# Designing a minibinder against a clostridial Spo0A homolog

The binder covers a mostly helical surface of the stage 0 sporulation protein A homolog from Clostridia, where leucines, alanines and aromatic rings lie among charged side chains. The binder has 74 residues and faces this surface with its first and third helices.

Target sequence: MKLRVLVVEDNPLNMELMEELLLAKGWEVSKAFDVEEAKEVLRHGFPDLIFLDIQLPGQDGLSYATQLRREHGEALPPLIAITAHAMKGDEEKMLAAGFDYYLAKPFEFAEFYRVIELALNDINKDVGKA

Starting binder: DDEEEIIEDLMIILDSVEERYSSSNGKITKEEFEEKISKLRKLLEELLKNPPEISSEEMREVLIEIIKIKKLIQ

Predicted complex (target, then binder):
Amino acid sequence: MKLRVLVVEDNPLNMELMEELLLAKGWEVSKAFDVEEAKEVLRHGFPDLIFLDIQLPGQDGLSYATQLRREHGEALPPLIAITAHAMKGDEEKMLAAGFDYYLAKPFEFAEFYRVIELALNDINKDVGKA
Amino acid sequence: DDEEEIIEDLMIILDSVEERYSSSNGKITKEEFEEKISKLRKLLEELLKNPPEISSEEMREVLIEIIKIKKLIQ
């Protein structure tokens, strides 16, 4: 299956690492370096999966996730938070904002692929997310 | 397993970079490029032999070096 993935990340190295890992699987990557770029990408249609960094310049990723979930509800593809803070309580805050999963920075490559697998399995299990 | 698959993915990325070298833009000679590729390929092959102790930091550093080479041949 050829996935379409949106990555919203302002750090160029993190973006390049994520892009290479996704391309190695034969997947398509759309890149956005802030919320305004992400909005432009999403205007043209939803990808299969969204990675969204919590800490972005301008509008932060947490507030953008809340906006996306409010606007789109269950029609939103799996939304994965990228965060430098993976302490207890941070997960609850991210889920409350509308994220489906999270990935701590710096991320392990195995965990990066595992979170994608989890998100894809949830799409396949749940009846109503199409 | 997961680590072995990731090392194989890194080898795919490295092969992709190796295929892209066509002519130098003056930043790196063909000999320097081939040496860098050869060092990384050898490292990845050794990691495949002994995967249980591979750290995520080593794999990240390898990918970072591949990305640096990719930028040198652009």

Every structure here, and every gain, loss or tie, is a computational estimate rather than a measurement. All substitutions are in the binder, and each design is built on and compared with the working design, the best one so far.

## Leucine 10 to phenylalanine, leucine 63 to glutamate, isoleucine 67 to valine, lysine 71 to glutamine

Leu10 grazes target Phe109, Leu63 and Ile67 pack around target Leu17, and Lys71 pairs with target Glu16. Carrying these substitutions, the binder is probably far weaker than the starting design. No reliable pose emerges; Glu63 may bury a charge against hydrophobic side chains.

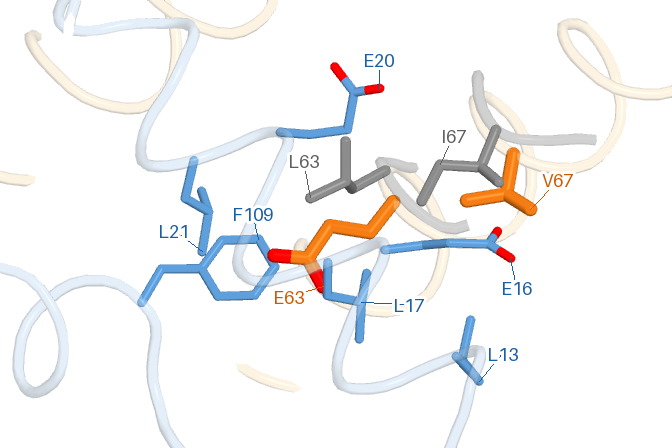
Leucine 63 to glutamate and isoleucine 67 to valine near target Leu17 and Phe109, with old side chains gray, new ones orange and target residues blue. Only one of the repeated predictions is pictured each time, with dashes for its possible hydrogen bonds; the text follows the consensus of the predictions, so the two can differ.

## Aspartate 2 to isoleucine, lysine 30 to arginine, leucine 40 to tyrosine, serine 56 to glutamine

Asp2 brushes target Ala110 and Ser56 meets target Glu108; the others make no lasting contact. Owing to these substitutions, the modelled complex strengthens greatly, and this becomes the working design. Ile2 packs against target Ala110 and Arg114, while Gln56 hydrogen-bonds to the backbone of target Phe109 and Ala110. Either could explain the gain.

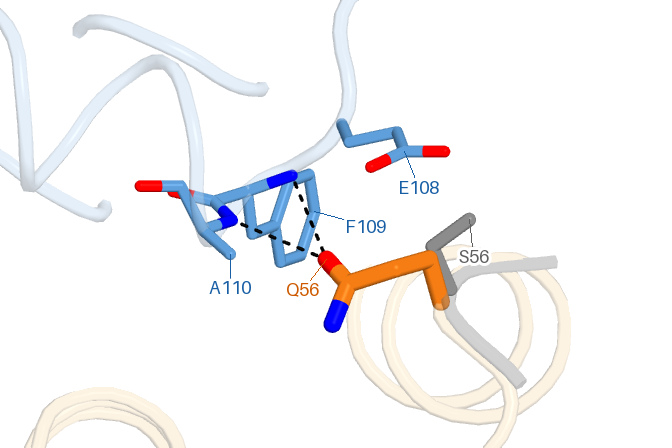
Serine 56 to glutamine beside target Glu108, Phe109 and Ala110.

## Aspartate 9 to glutamate, isoleucine 12 to phenylalanine, glutamine 56 to arginine, arginine 60 to histidine

Asp9 bonds to target Lys25 and Tyr113, Ile12 touches target Ala24, and Gln56 and Arg60 bond to the target backbone. In this variant, predicted recognition is far poorer. Its placement is uncertain, perhaps because these polar bonds depend on side-chain length.

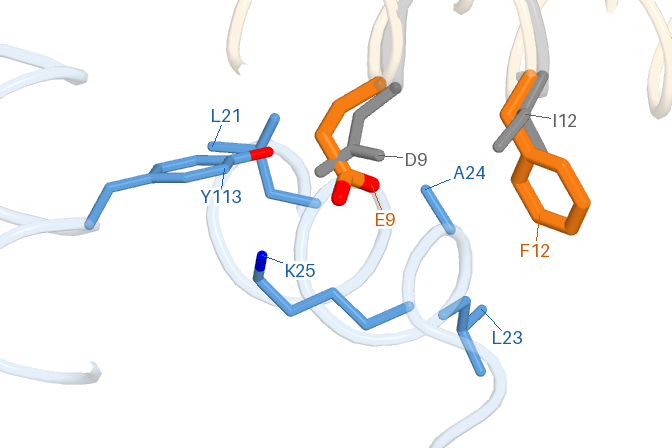
Aspartate 9 to glutamate and isoleucine 12 to phenylalanine near target Ala24, Lys25 and Tyr113.

## Isoleucine 13 to glutamine, glutamine 56 to leucine, arginine 60 to glycine, isoleucine 67 to glutamate

Ile13 and Ile67 flank target Glu20, while Gln56 and Arg60 engage target Phe109. Versus the working design, this one is expected to bind far worse. No dependable complex is found. Leucine's side chain cannot hydrogen-bond, and Glu67 may repel target Glu16 and Glu20.

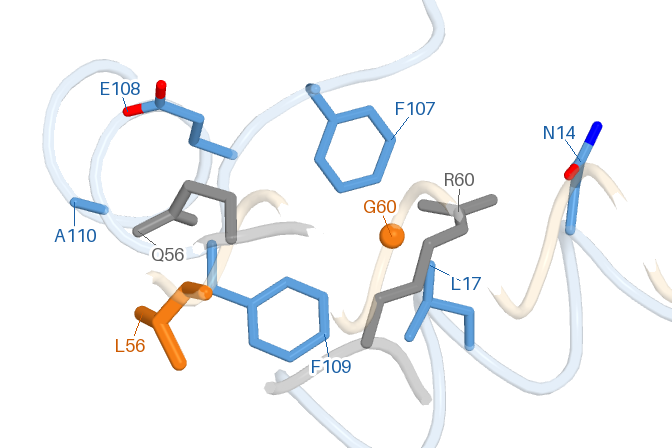
Glutamine 56 to leucine and arginine 60 to glycine near target Leu17, Glu108 and Phe109.

## Isoleucine 6 to methionine, isoleucine 13 to valine, leucine 63 to lysine, isoleucine 67 to tyrosine

The original residues together cover target Leu17, Leu21, Phe109 and Tyr113. The substitutions leave the binder's predicted hold much looser, with no settled pose. Lys63 may suit this oily patch as poorly as glutamate.

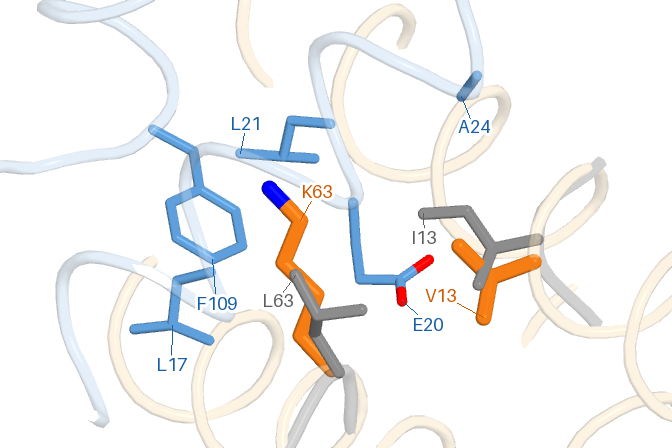
Leucine 63 to lysine and isoleucine 13 to valine near target Leu17, Leu21 and Phe109.

## Glutamate 5 to histidine, aspartate 9 to glutamine, isoleucine 12 to glutamate, arginine 60 to glutamine

Glu5 and Asp9 form salt bridges with target Lys25, Ile12 meets target Ala24, and Arg60 lies against target Leu17 and Phe109. Computed affinity falls sharply. The docking is unresolved, plausibly because Lys25 loses its acidic partners.

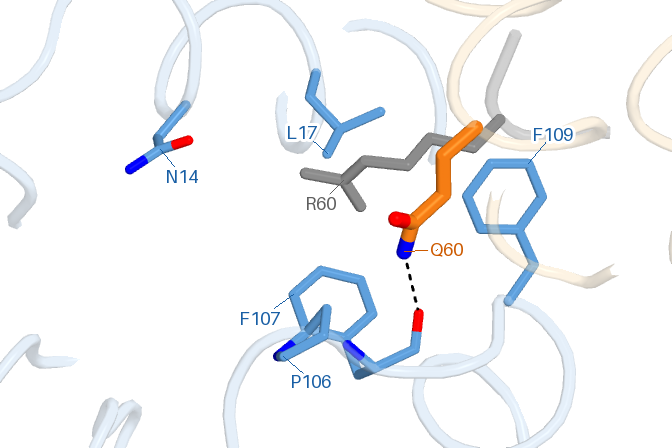
Arginine 60 to glutamine near target Leu17, Phe107 and Phe109.

## Glutamate 5 to aspartate, leucine 10 to aspartate, isoleucine 13 to alanine

Glu5 pairs with target Lys25, Leu10 skims target Leu21, and Ile13 packs against target Glu20, Leu21 and Ala24. With these substitutions, the binder is probably much weaker. It finds no trustworthy position; hydrophobic cover over Leu21 is likely lost.

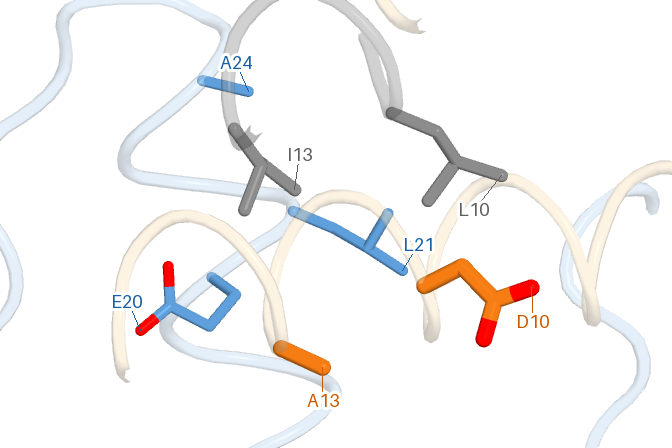
Isoleucine 13 to alanine and leucine 10 to aspartate near target Glu20, Leu21 and Ala24.

## Glutamate 5 to tryptophan, aspartate 9 to tryptophan, isoleucine 64 to tryptophan

Both acids contact target Lys25 and Tyr113, and Ile64 rests on target Leu13. With the tryptophans, the modelled complex weakens greatly. Its geometry is uncertain, but the rings cannot form salt bridges and may crowd the interface.

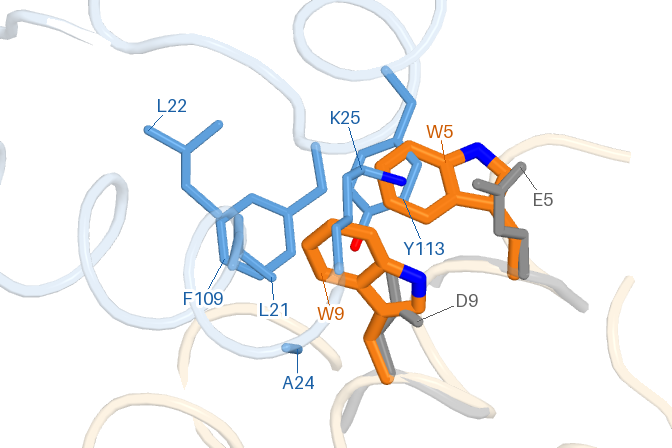
Aspartate 9 and glutamate 5 to tryptophan near target Lys25 and Tyr113.

## Isoleucine 6 to leucine, arginine 60 to phenylalanine, isoleucine 64 to asparagine

Ile6 touches target Phe109, Ala110 and Tyr113, Arg60 bonds to the backbone of target Phe107, and Ile64 meets target Leu13. Predicted recognition is much poorer in this variant. Leu6 misses Ala110, Phe60 packs without the backbone bond, and Asn64 only grazes the target. Gln56 also loses its Ala110 bond, so small losses may add up.

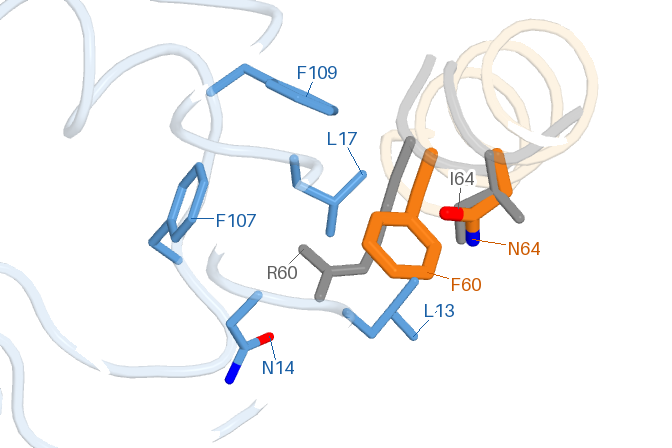
Arginine 60 to phenylalanine and isoleucine 64 to asparagine near target Leu13, Leu17 and Phe109.

## Aspartate 9 to proline, isoleucine 13 to leucine, arginine 60 to glutamine, isoleucine 67 to methionine

Asp9 and Ile13 meet target Ala24, and Arg60 and Ile67 meet target Leu17. Against the working design, this one is predicted to bind far worse. No convincing pose results. Proline removes the salt bridge to target Lys25 and probably distorts the first helix.

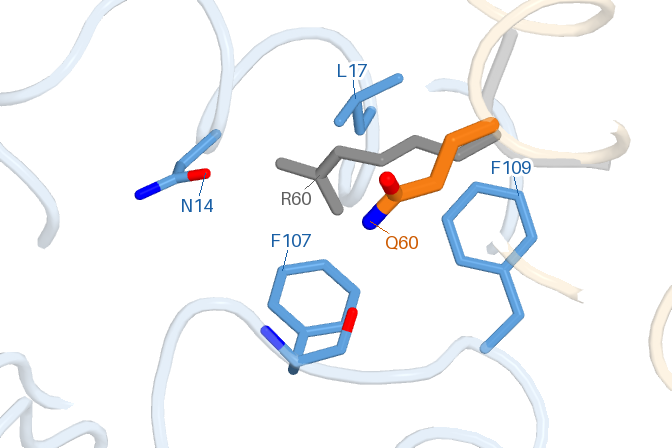
Arginine 60 to glutamine near target Asn14, Leu17 and Phe109.

## Glycine 26 to leucine, proline 52 to glutamate, isoleucine 64 to valine

Gly26 and Pro52 lie in loops without steady target contact, and Ile64 packs against target Leu13. The substitutions leave the predicted hold tighter, and this becomes the working design. Val64 only brushes target Leu13 and Leu17, and the loop residues stay clear, so the contacts do not explain the gain.

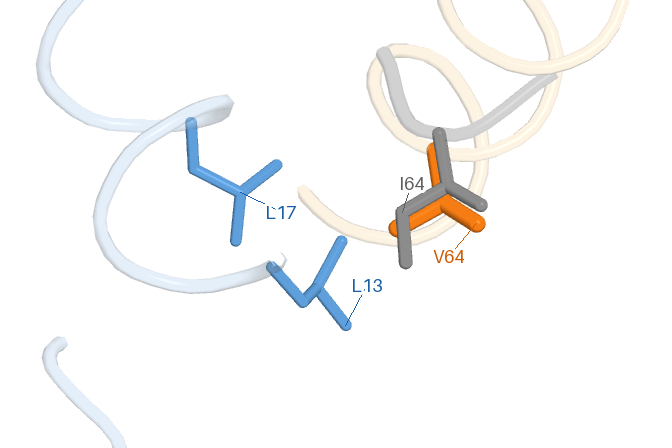
Isoleucine 64 to valine beside target Leu13 and Leu17.

## Asparagine 25 to glycine, lysine 27 to alanine, isoleucine 28 to glycine

None of these loop residues steadily touches the target. The variant's computed affinity decreases. The replacements make no steady contact either; the glycines might loosen the binder's fold.

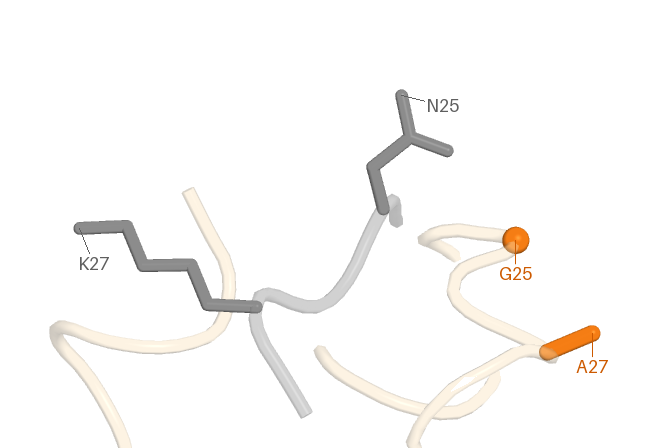
Asparagine 25 to glycine and lysine 27 to alanine, with no target residue close enough to draw.

## Isoleucine 6 to valine, isoleucine 13 to valine, arginine 60 to alanine, isoleucine 67 to valine

The original side chains span target Leu17, Glu20, Leu21, Ala24, Phe109 and Ala110. Carrying the smaller ones, the binder is probably far weaker. Val6 loses Ala110, Val13 keeps only Glu20, Ala60 scarcely reaches Phe109, and Val67 loses Glu20. The combined shrinkage likely leaves gaps.

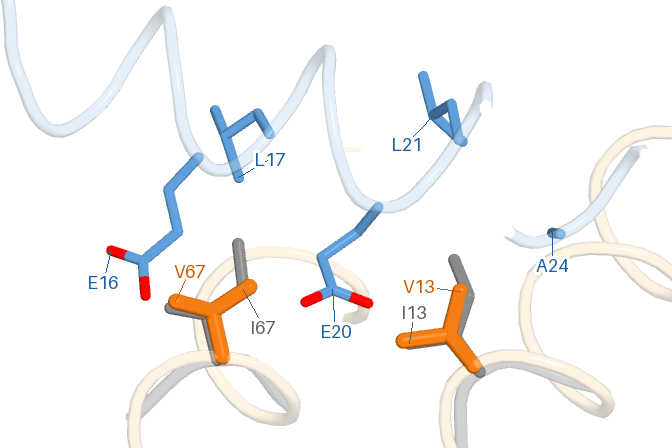
Isoleucines 67 and 13 to valine near target Leu17, Glu20 and Leu21.

## Isoleucine 13 to valine, glutamate 35 to valine, asparagine 50 to alanine, glutamine 56 to asparagine

Ile13 covers target Glu20, Leu21 and Ala24, and Gln56 bonds to the target backbone; the others lie off the interface. The modelled complex stays about as strong, and the working design stands. Val13 again keeps only Glu20, so that loss seems tolerable. Asn56 retains the bond to target Phe109, suggesting a shorter amide can serve.

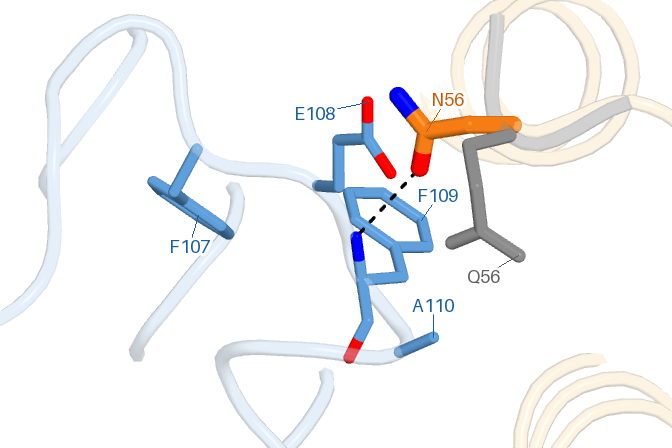
Glutamine 56 to asparagine beside target Glu108, Phe109 and Ala110.

## Leucine 10 to phenylalanine, isoleucine 12 to methionine, leucine 63 to isoleucine, lysine 70 to methionine

Leu10 and Leu63 border target Leu21, Ile12 touches target Ala24, and Lys70 pairs with target Glu20. In this variant, predicted recognition is far poorer. The pose is unreliable; the missing salt bridge or altered hydrophobic shapes could be responsible.

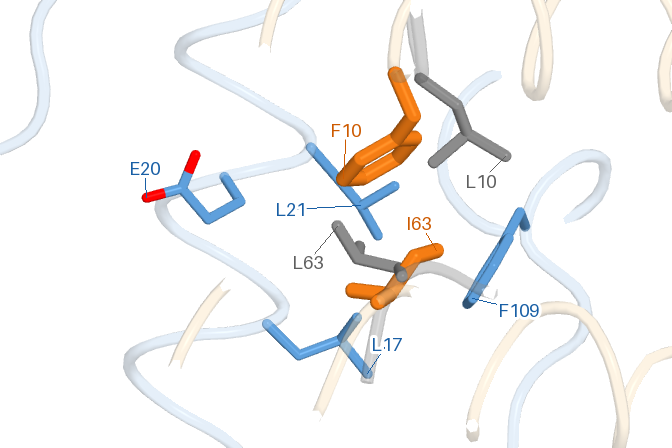
Leucine 63 to isoleucine and leucine 10 to phenylalanine near target Leu21 and Phe109.

## Glutamate 5 to asparagine, isoleucine 12 to methionine, glutamine 56 to leucine, isoleucine 67 to valine

These positions contact target Lys25, Ala24, the Phe109 backbone and Glu20, respectively. Versus the working design, this one is expected to bind much worse. All those contacts fade or vanish, and the lost salt bridge and backbone hydrogen bonds probably contribute.

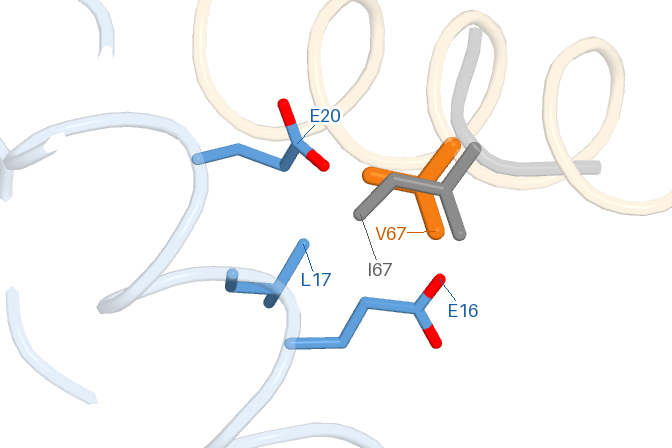
Isoleucine 67 to valine near target Glu16, Leu17 and Glu20.

## Leucine 47 to methionine, glutamate 57 to serine, methionine 59 to phenylalanine, arginine 60 to glutamine

Met59 and Arg60 lie against target Phe109; the others have no steady contact. The substitutions leave the predicted hold roughly as it was, and are not kept. Phe59 and Gln60 preserve the packing, suggesting that earlier losses involving Gln60 came from its companion substitutions.

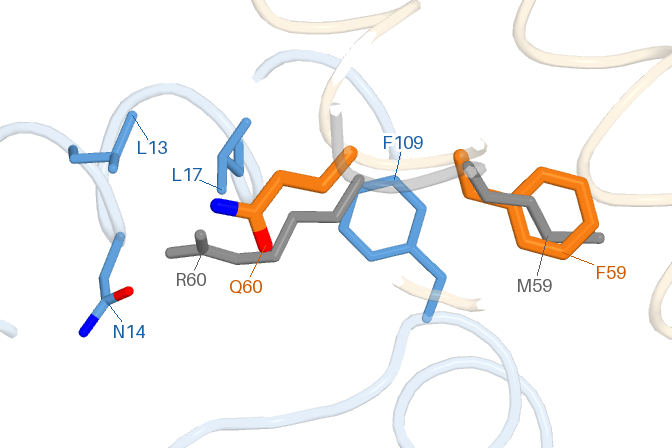
Arginine 60 to glutamine and methionine 59 to phenylalanine near target Leu17 and Phe109.

## Leucine 10 to isoleucine, isoleucine 54 to valine, arginine 60 to lysine

Leu10 grazes target Leu21, Ile54 sits off the interface, and Arg60 packs against target Leu17 and Phe109. Computed affinity is roughly maintained, and the working design stays. Ile10 remains peripheral, while Lys60 keeps the packing, presumably through its long aliphatic stem.

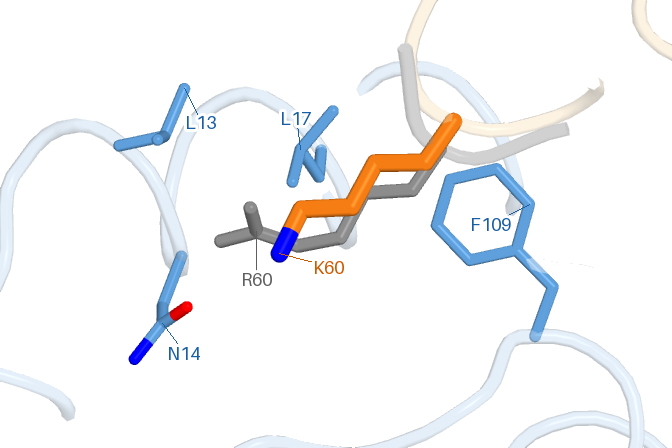
Arginine 60 to lysine near target Leu17 and Phe109.

## Leucine 10 to isoleucine, isoleucine 13 to valine, lysine 42 to alanine

Leu10 and Ile13 meet target Leu21, while Lys42 makes no steady contact. Carrying these substitutions, the binder is probably little different, and they are not adopted. Ile10 brushes target Leu21 and Phe109, and Val13 touches only target Glu20; both apparently fit well enough.

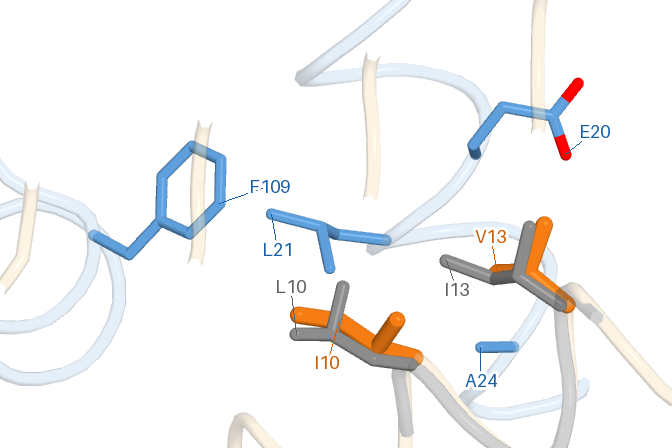
Isoleucine 13 to valine and leucine 10 to isoleucine near target Glu20, Leu21 and Phe109.

## What the predictions favor

The best design carries Ile2, Leu26, Arg30, Tyr40, Glu52, Gln56 and Val64. It is predicted to bind far better than the start, with a confidently modelled interface.

Final binder: DIEEEIIEDLMIILDSVEERYSSSNLKITREEFEEKISKYRKLLEELLKNPEEISQEEMREVLVEIIKIKKLIQ

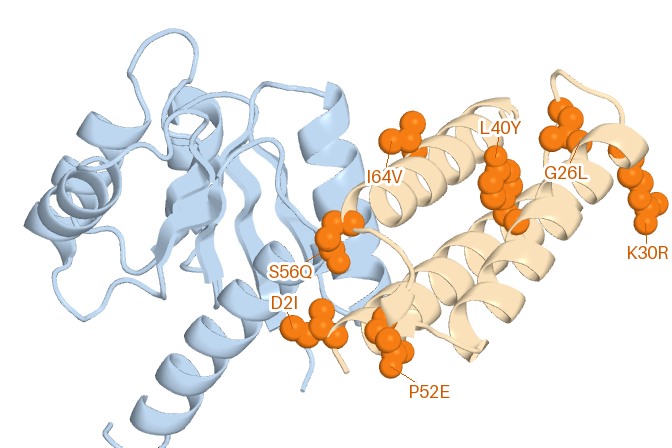
The final complex, with the target pale blue, the binder pale orange and side chains that differ from the start as orange spheres.

Because substitutions come in groups, preferences at single positions are inferences. The predictions favor a hydrophobic center, with binder Ile6, Leu63 and Ile67 covering target Leu17, Leu21, Phe109 and Tyr113, and Ile2 extending it to target Ala110 and Arg114. Nearby, binder position 13 accepts isoleucine or valine, 59 methionine or phenylalanine, and 60 arginine, lysine or glutamine.

Around that center, they favor binder Glu5 and Asp9 facing target Lys25, binder Lys70 and Lys71 facing target Glu20 and Glu16, and an amide at binder position 56 to bond with the target Phe109 backbone. They disfavor charge at binder positions 10, 63 and 67, bulky rings or proline in place of the first helix's interface acids, and shrinking several packing residues at once.